Tuning a minibinder against a RelE family toxin

The target was the RelE family toxin component of a bacterial toxin-antitoxin system.

Target sequence: MNMKVVYSEVVESFIQKINSNDSGRLARTKEFFESYGFQIGPKYIKKIRESLWELRTGKIRLFLYIKGNIAFGVHILYKKSQKLPKKDIKLAVKRSETI

Starting minibinder sequence: MTLEEALREYEELVDSGDFDRVGDLFSRFLKASKARRPPGEPDSEAERRLLSSLYASMNGEDPRKAKPIPVLSDEEEQALAAQ

Computed backbone of the complex, before any changes:
């Protein structure tokens, strides 16, 4: 299944500010997900809750709100610890509600 | 880019430690593979295997331990997307 990833302005701004190695890795992971969708596996794409997924590449975590073949990037962060902060999950959920 | 060409480049890069060039090869092969694929047909096992190996390598993981991209039925993909 071909996916289409669309970034919010907040996510775009974040990506423009990170180093080229990380942005390159994220771009390649996005291409992978766009071409293979959930087939890329739970190591790289993991469900958080209904319609909300986490795309993972290196230390970057990109929250995707997914409906059908369209994935909306609503929040993005550098993972600072092994645990994903609850505040970031709540923010991603809140932003998803405005789509 | 053909599968044969990508395999030759990969053989030269896999132990080089040049993750940028591996990532570039990944993007080029992914694009070529997608453009080559007929609608509704899965990639060949060899293509899926190489893509998985390239992706693992560009992320600093052992490409020899990478699992191939599985072929999922339309029902299985829809079930995953609906979760």

All structures and binding outcomes described here were computed, not measured.

The first trial made two replacements, p.Leu72Phe and p.Ala82Leu, in the starting design, which was the initial baseline. The variant's affinity was estimated to be lower, and neither was kept. Binder Leu72, in a loop, had rested against target Gln39, while Ala82 in helix 4 had only grazed target Lys47. The variant could not be placed reliably on the target, so the cause of the loss remained unclear.

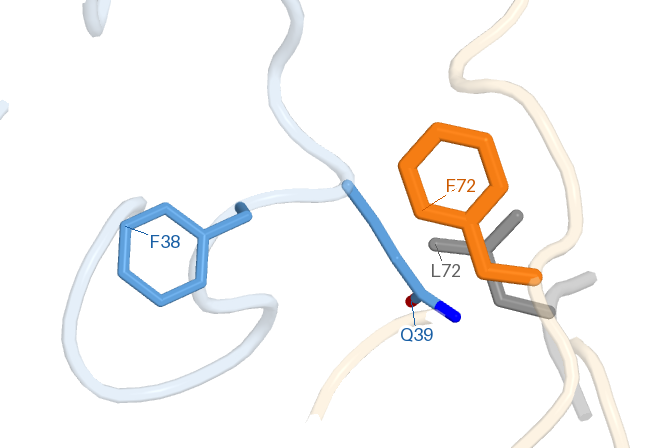
The p.Leu72Phe site near target Phe38 and Gln39, with the old side chain gray, the new one orange and target residues blue. In every panel, a dashed line is a polar contact in that particular model; the discussion ignores those that don't recur across predictions.

In the second trial, p.Leu30His, applied to helix 2, yielded a predicted looser binder and was discarded. Binder Leu30 had nestled against Glu31, Ser35 and Tyr36 on a target helix. No dependable model of the new complex emerged, but a polar imidazole ring was plausibly a poor substitute for leucine's nonpolar surface.

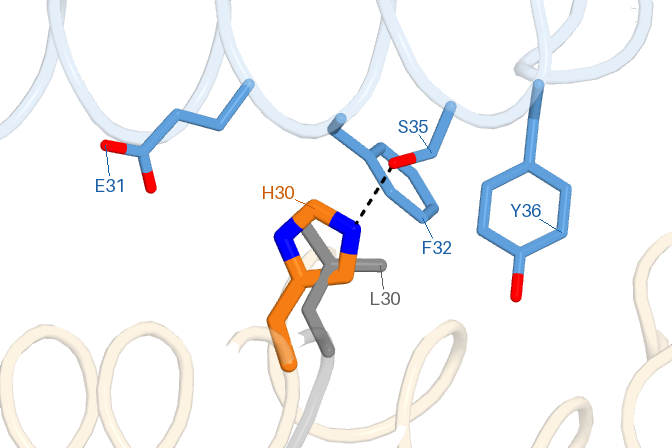
The p.Leu30His site with target Glu31, Phe32, Ser35 and Tyr36.

When the third trial made p.Tyr55Phe and p.Lys67Glu, predicted binding went up, and both entered the baseline. In helix 3, binder Phe55 kept the tyrosine's packing against target Thr29, Phe32 and Tyr44 but gave up its hydrogen bond to Thr29. Binder Asn59 gained a hydrogen bond to target Thr57. Loop position 67 had no lasting target contact before or after, which pointed toward position 55, although this trial could not separate the two.

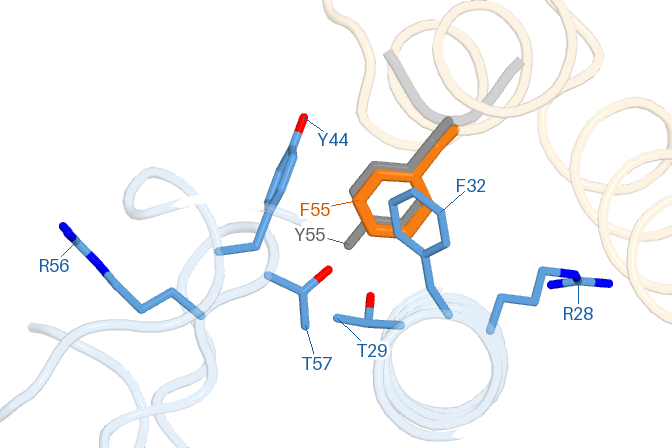
The p.Tyr55Phe site among target residues including Thr29, Phe32, Tyr44 and Thr57.

The fourth trial's variant, p.Gln83Trp, was modelled to associate with the target less readily than the baseline and was dropped. At the binder's C terminus, Gln83 had lain against target Lys47 and used its backbone to hydrogen-bond with Lys47 and the backbone of target Ser51. Tryptophan kept only the packing, perhaps because its bulk pulled the chain end out of position.

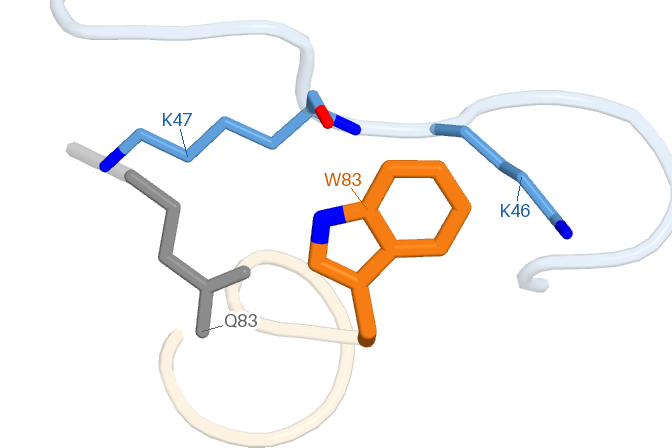
The p.Gln83Trp site by target Lys46 and Lys47, with the old binder superimposed on the new pose.

In the fifth trial, the affinity of the p.Glu61Val variant was estimated to be below that of the baseline, so glutamate stayed. From its loop, binder Glu61 had formed a salt bridge with target Lys43 and a hydrogen bond to target Tyr44. Short, uncharged valine could make neither and merely brushed Lys43. Binder Gln83 also lost its packing against target Lys47.

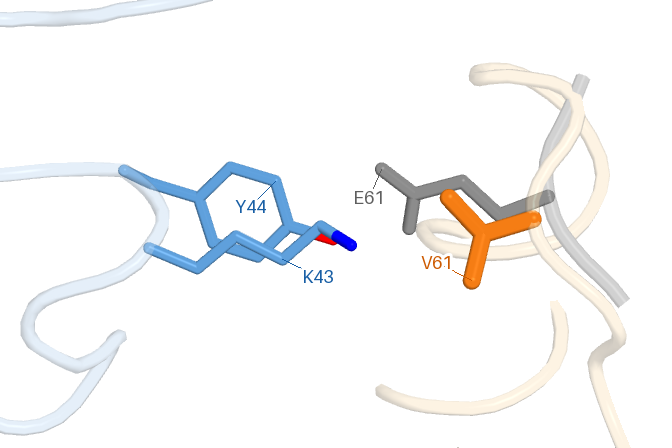
The p.Glu61Val site with target Lys43 and Tyr44.

Applied to helix 3 in the sixth trial, p.Asn59Gln yielded a predicted tighter binder, which became the baseline. Binder Asn59 had leaned on target Arg25 and hydrogen-bonded to target Thr57. Glutamine, one methylene longer, kept these contacts while also reaching target Tyr44 and hydrogen-bonding to target Thr29, which probably explained the gain. Elsewhere, binder Met58 settled against target Arg25 and the backbone of binder Ala82 bonded to target Lys47, while binder Leu80 and Gln83 lost their packing against target Phe38 and Lys47, respectively.

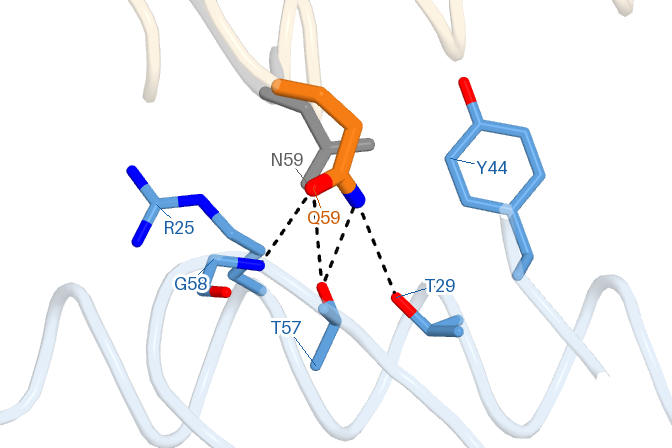
The p.Asn59Gln site with target Arg25, Thr29, Tyr44, Thr57 and Gly58.

When the seventh trial made p.Glu61Ala, computed binding went down, and the baseline stood. Alanine had no stable contact with the target, so the salt bridge to target Lys43 and the hydrogen bond to target Tyr44 vanished. Renewed packing by binder Leu80 and Gln83 did not compensate. Together with the valine result, this suggested that the site needed glutamate's charge, its reach, or both.

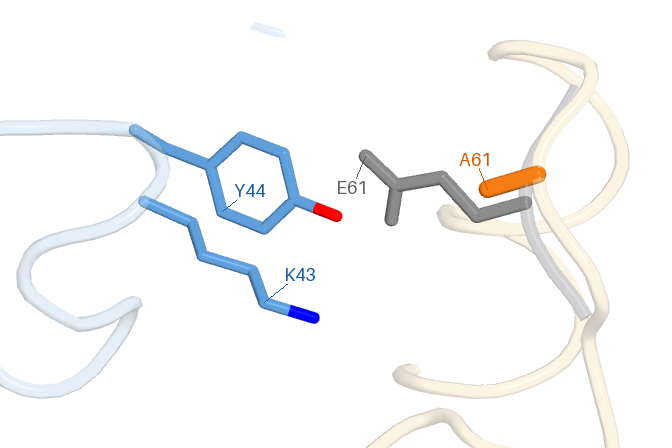
The p.Glu61Ala site beside target Lys43 and Tyr44.

The eighth trial's variant, p.Glu77Val, was predicted to associate about as readily as the baseline and was not adopted. Binder Glu77 in helix 4 had touched target Met1 and Phe38 and hydrogen-bonded to the Phe38 backbone. Valine retained only the Met1 contact, but binder Leu80 came back against Phe38, possibly offsetting the loss.

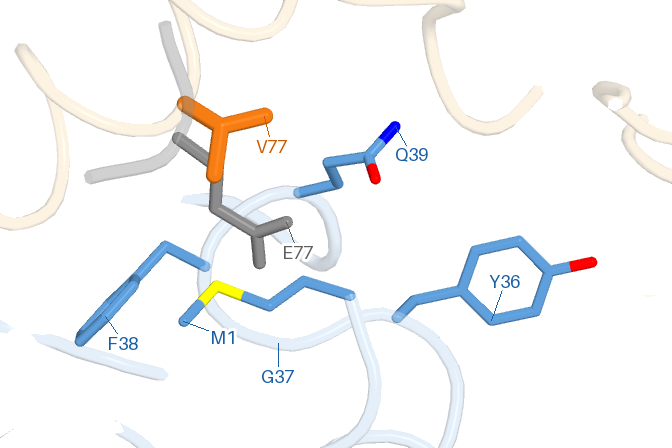
The p.Glu77Val site near target residues including Met1, Phe38 and Gln39.

The ninth trial tested p.Phe55Gly, whose affinity was estimated to be far lower than the baseline's, so phenylalanine remained. Removing the ring erased its packing against target Thr29, Phe32 and Tyr44, leaving a hydrogen bond from the glycine backbone to Tyr44. Binder Met58 and Gln59 no longer pressed against target Arg25, and Gln59 traded its bond to target Thr29 for one to the backbone of target Arg56. Glycine probably left a cavity and may also have loosened helix 3.

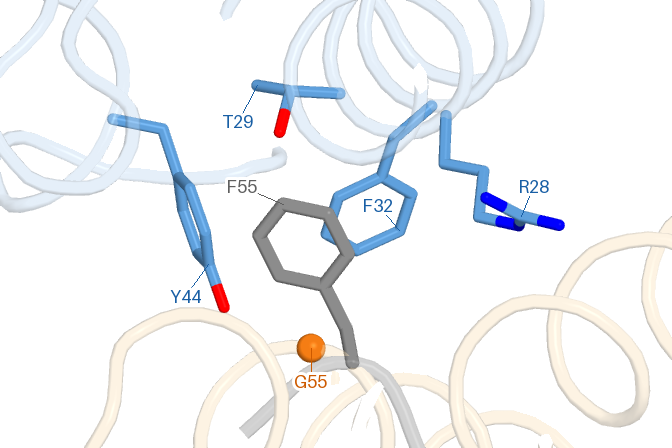
The p.Phe55Gly site with target Arg28, Thr29, Phe32 and Tyr44.

In the tenth trial, p.Gln59Asn and p.Glu77Arg together yielded a predicted looser binder, and both were set aside. Binder Asn59 hydrogen-bonded to target Arg25 and Thr57 but no longer reached target Thr29 or Tyr44. Binder Arg77 lost the contacts with target Phe38 and only skimmed target Met1, and the bond from binder Ala82 to target Lys47 disappeared. The result fitted the earlier preference for glutamine, although arginine's share was unknown.

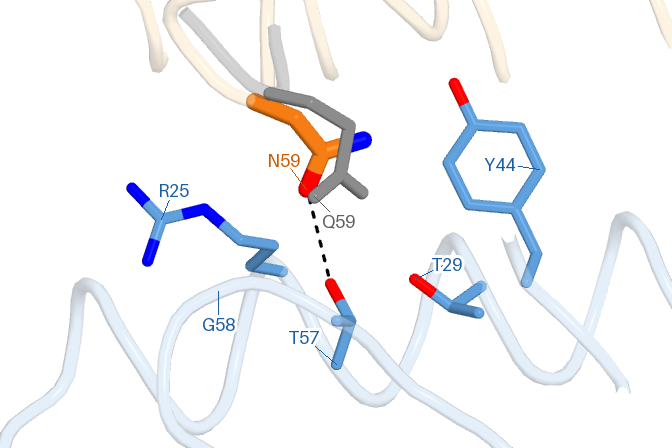
The p.Gln59Asn site with target Arg25, Thr29, Tyr44, Thr57 and Gly58.

With p.Phe26Trp in the eleventh trial, predicted binding went down, and the replacement was dropped. Binder Phe26 in helix 2 had sat against target Arg28 and Phe32, and tryptophan added target Glu31 to these. Binder Phe55 gained contact with target Arg28, while binder Met58 lost its packing against target Arg25. The contacts did not clearly explain the decline, though the larger ring may have disturbed its neighbours.

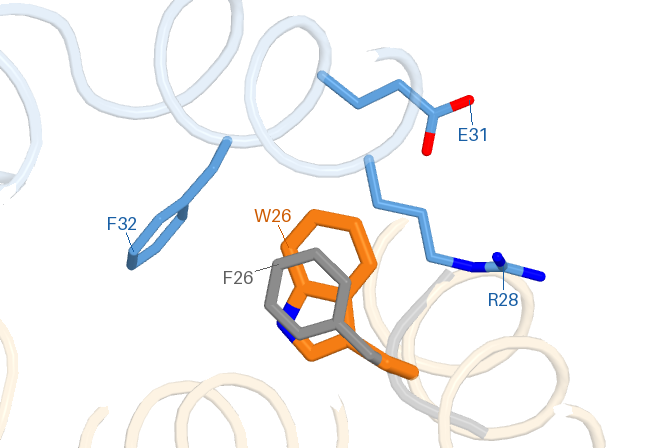
The p.Phe26Trp site with target Arg28, Glu31 and Phe32.

The twelfth trial's variant, p.Ala81Val, was modelled to associate about as readily as the baseline, which stayed unchanged. In helix 4, valine preserved alanine's contact with target Phe38, reached target Trp53 and formed a hydrogen bond from its backbone to target Lys47. There was evidently room for a larger side chain, but the added contacts brought no clear benefit.

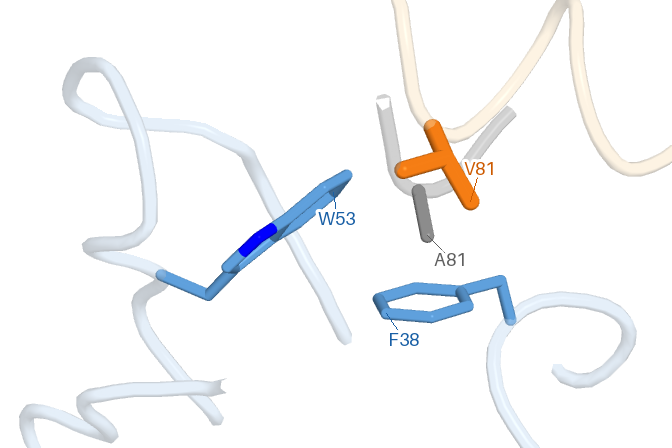
The p.Ala81Val site with target Phe38 and Trp53.

In the thirteenth trial, the affinity of the p.Phe55Tyr variant was estimated to be far below the baseline's, and it was discarded. Tyrosine kept the ring's contacts and restored the hydrogen bond to target Thr29. Binder Asp43 and Ile69 lost packing against target Tyr36 and Gln39, respectively, while binder Leu80 regained target Phe38. This trial isolated the hydroxyl group. Burying it may have cost more than its hydrogen bond repaid, or it may have competed with binder Gln59 for Thr29.

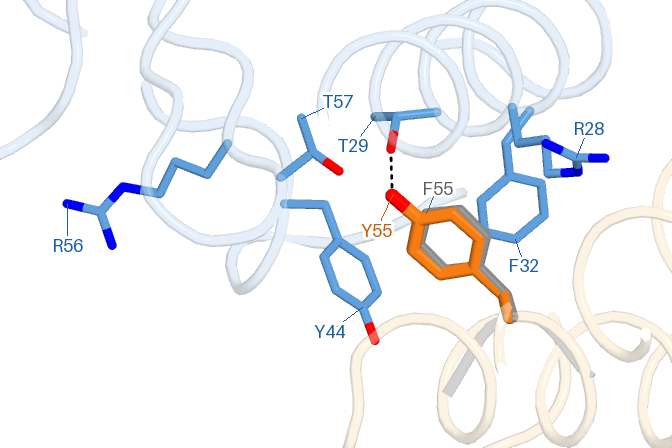
The p.Phe55Tyr site among target residues including Thr29, Phe32 and Tyr44.

Applied together in the fourteenth trial, p.Asp43Leu and p.Ala82Ser yielded a predicted looser binder, and neither was retained. In a binder loop, Leu43 still lay against target Tyr36 but lacked aspartate's hydrogen bond to it, while binder Ser82 lost the backbone bond to target Lys47. Other contacts shifted too: for example, binder Ser33 bonded to target Tyr36, binder Ile69 left that ring, and binder Pro70 lost a backbone bond to target Gln39. Neither replacement could be blamed alone.

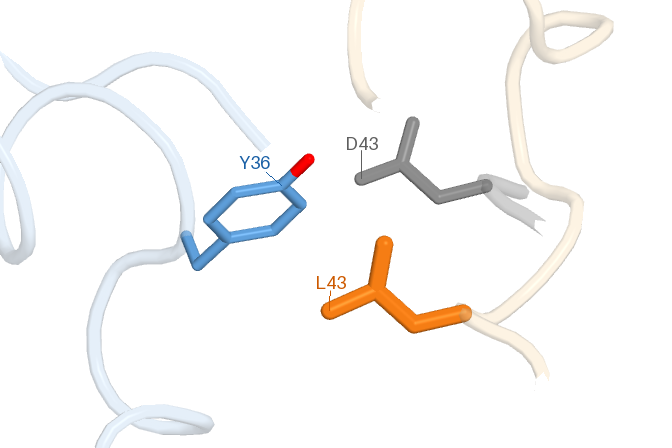
The p.Asp43Leu site beside target Tyr36.

When the fifteenth trial made p.Ile69Glu, computed binding fell steeply, so isoleucine stayed. Although in a loop, binder Ile69 had fitted against target Phe32, Tyr36 and Gln39. The variant gave no trustworthy bound structure, so its contacts were unknown. A carboxylate, which is costly to strip of water, probably suited this largely aromatic patch poorly.

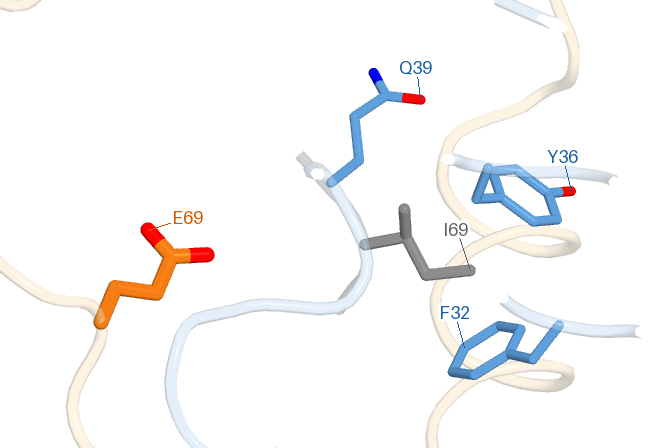
The p.Ile69Glu variant superimposed on the earlier design's pose, with target Phe32, Tyr36 and Gln39.

The sixteenth trial's variant, p.Asp43Ala, was predicted to associate more readily than the baseline and took its place. Binder Asp43 had both rested on and hydrogen-bonded to target Tyr36, whereas alanine hardly reached it, so the contacts did not explain the gain. Removing a charge beside the ring may have lowered the cost of shedding water. Leucine had removed that charge too, but it was bulkier and had come with a second replacement.

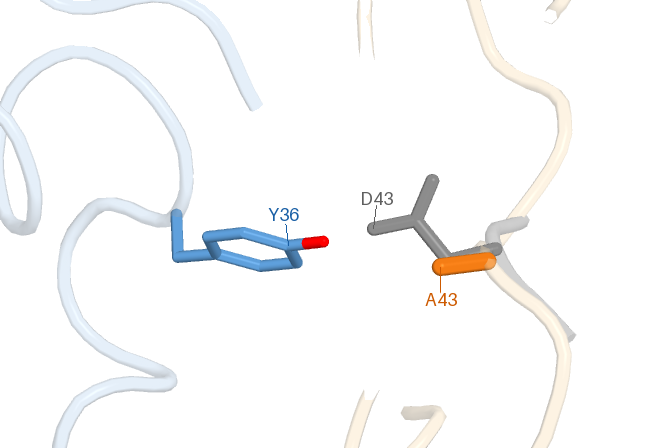
The p.Asp43Ala site beside target Tyr36.

The seventeenth trial combined p.Leu51Phe and p.Ala82Asp. Affinity was estimated to be far lower than the baseline's, and both were dropped. In helix 3, binder Phe51 added target Phe32 to leucine's contact with target Tyr36, and binder Asp82 kept the backbone bond to target Lys47. Binder Glu77 gained a bond to the backbone of target Met1, while binder Met58 lost packing against target Arg25. These shifts did not account for so large a loss; crowding by the ring and aspartate's poor fit in a helix were both possible causes.

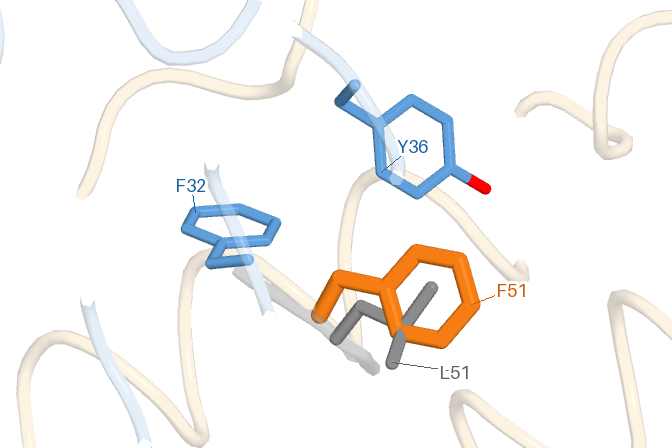
The p.Leu51Phe site with target Phe32 and Tyr36.

In the eighteenth trial, p.Lys34Arg and p.Arg37Leu yielded a binder predicted to be about equivalent to the baseline, and neither was carried forward. In helix 2, binder Arg34 exchanged lysine's hydrogen bond to target Asn2 for packing against target Ser35. In the following loop, Leu37 lost arginine's glancing contact with target Tyr36. These contacts seemed to matter little, unless the two effects cancelled.

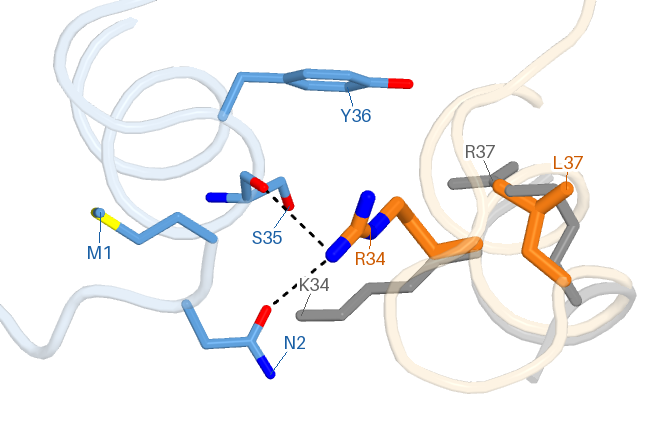
The p.Lys34Arg and p.Arg37Leu sites with target Met1, Asn2, Ser35 and Tyr36.

The best design overall came from the sixteenth trial and carried p.Asp43Ala, p.Tyr55Phe, p.Asn59Gln and p.Lys67Glu. It was predicted to bind far better than the starting design, with a confidently modelled interface.

Final minibinder sequence: MTLEEALREYEELVDSGDFDRVGDLFSRFLKASKARRPPGEPASEAERRLLSSLFASMQGEDPRKAEPIPVLSDEEEQALAAQ

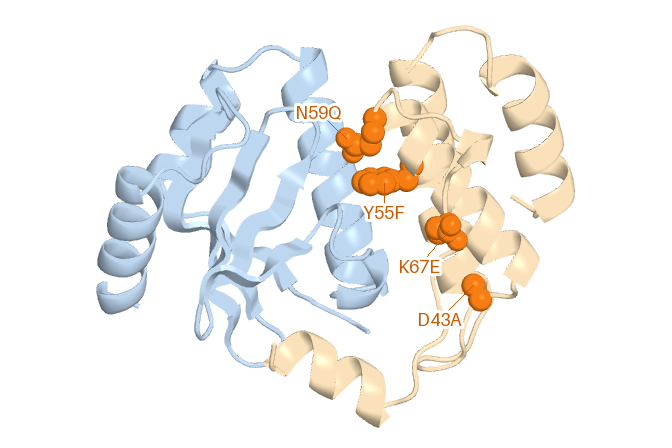
The whole final complex, with the target pale blue, the binder pale orange and side chains that differ from the start as orange spheres.

Taken together, the predictions favored a binder that covered the target helix bearing Arg28, Thr29, Phe32 and Tyr36 with well-fitted nonpolar side chains. Binder position 55 did best with an aromatic ring lacking a hydroxyl, and positions 30 and 69 with aliphatic side chains. Phenylalanine was preferred to tryptophan at position 26. Binder Leu51 completed this surface, though it was never varied alone, and small, uncharged alanine was favored at position 43.

Around that core, the predictions favored polar side chains long enough to reach their partners: binder Gln59 for target Thr29 and Thr57, and binder Glu61 for target Lys43 and Tyr44. Binder positions 34, 37, 77 and 81 tolerated some change without gain, and Glu67 had no demonstrated benefit of its own. The changes to avoid in the binder were glycine or tyrosine at 55, glutamate at 69, histidine at 30, tryptophan at 26 or 83, and short nonpolar residues at 61. An added contact or hydrogen bond did not by itself mean tighter predicted binding.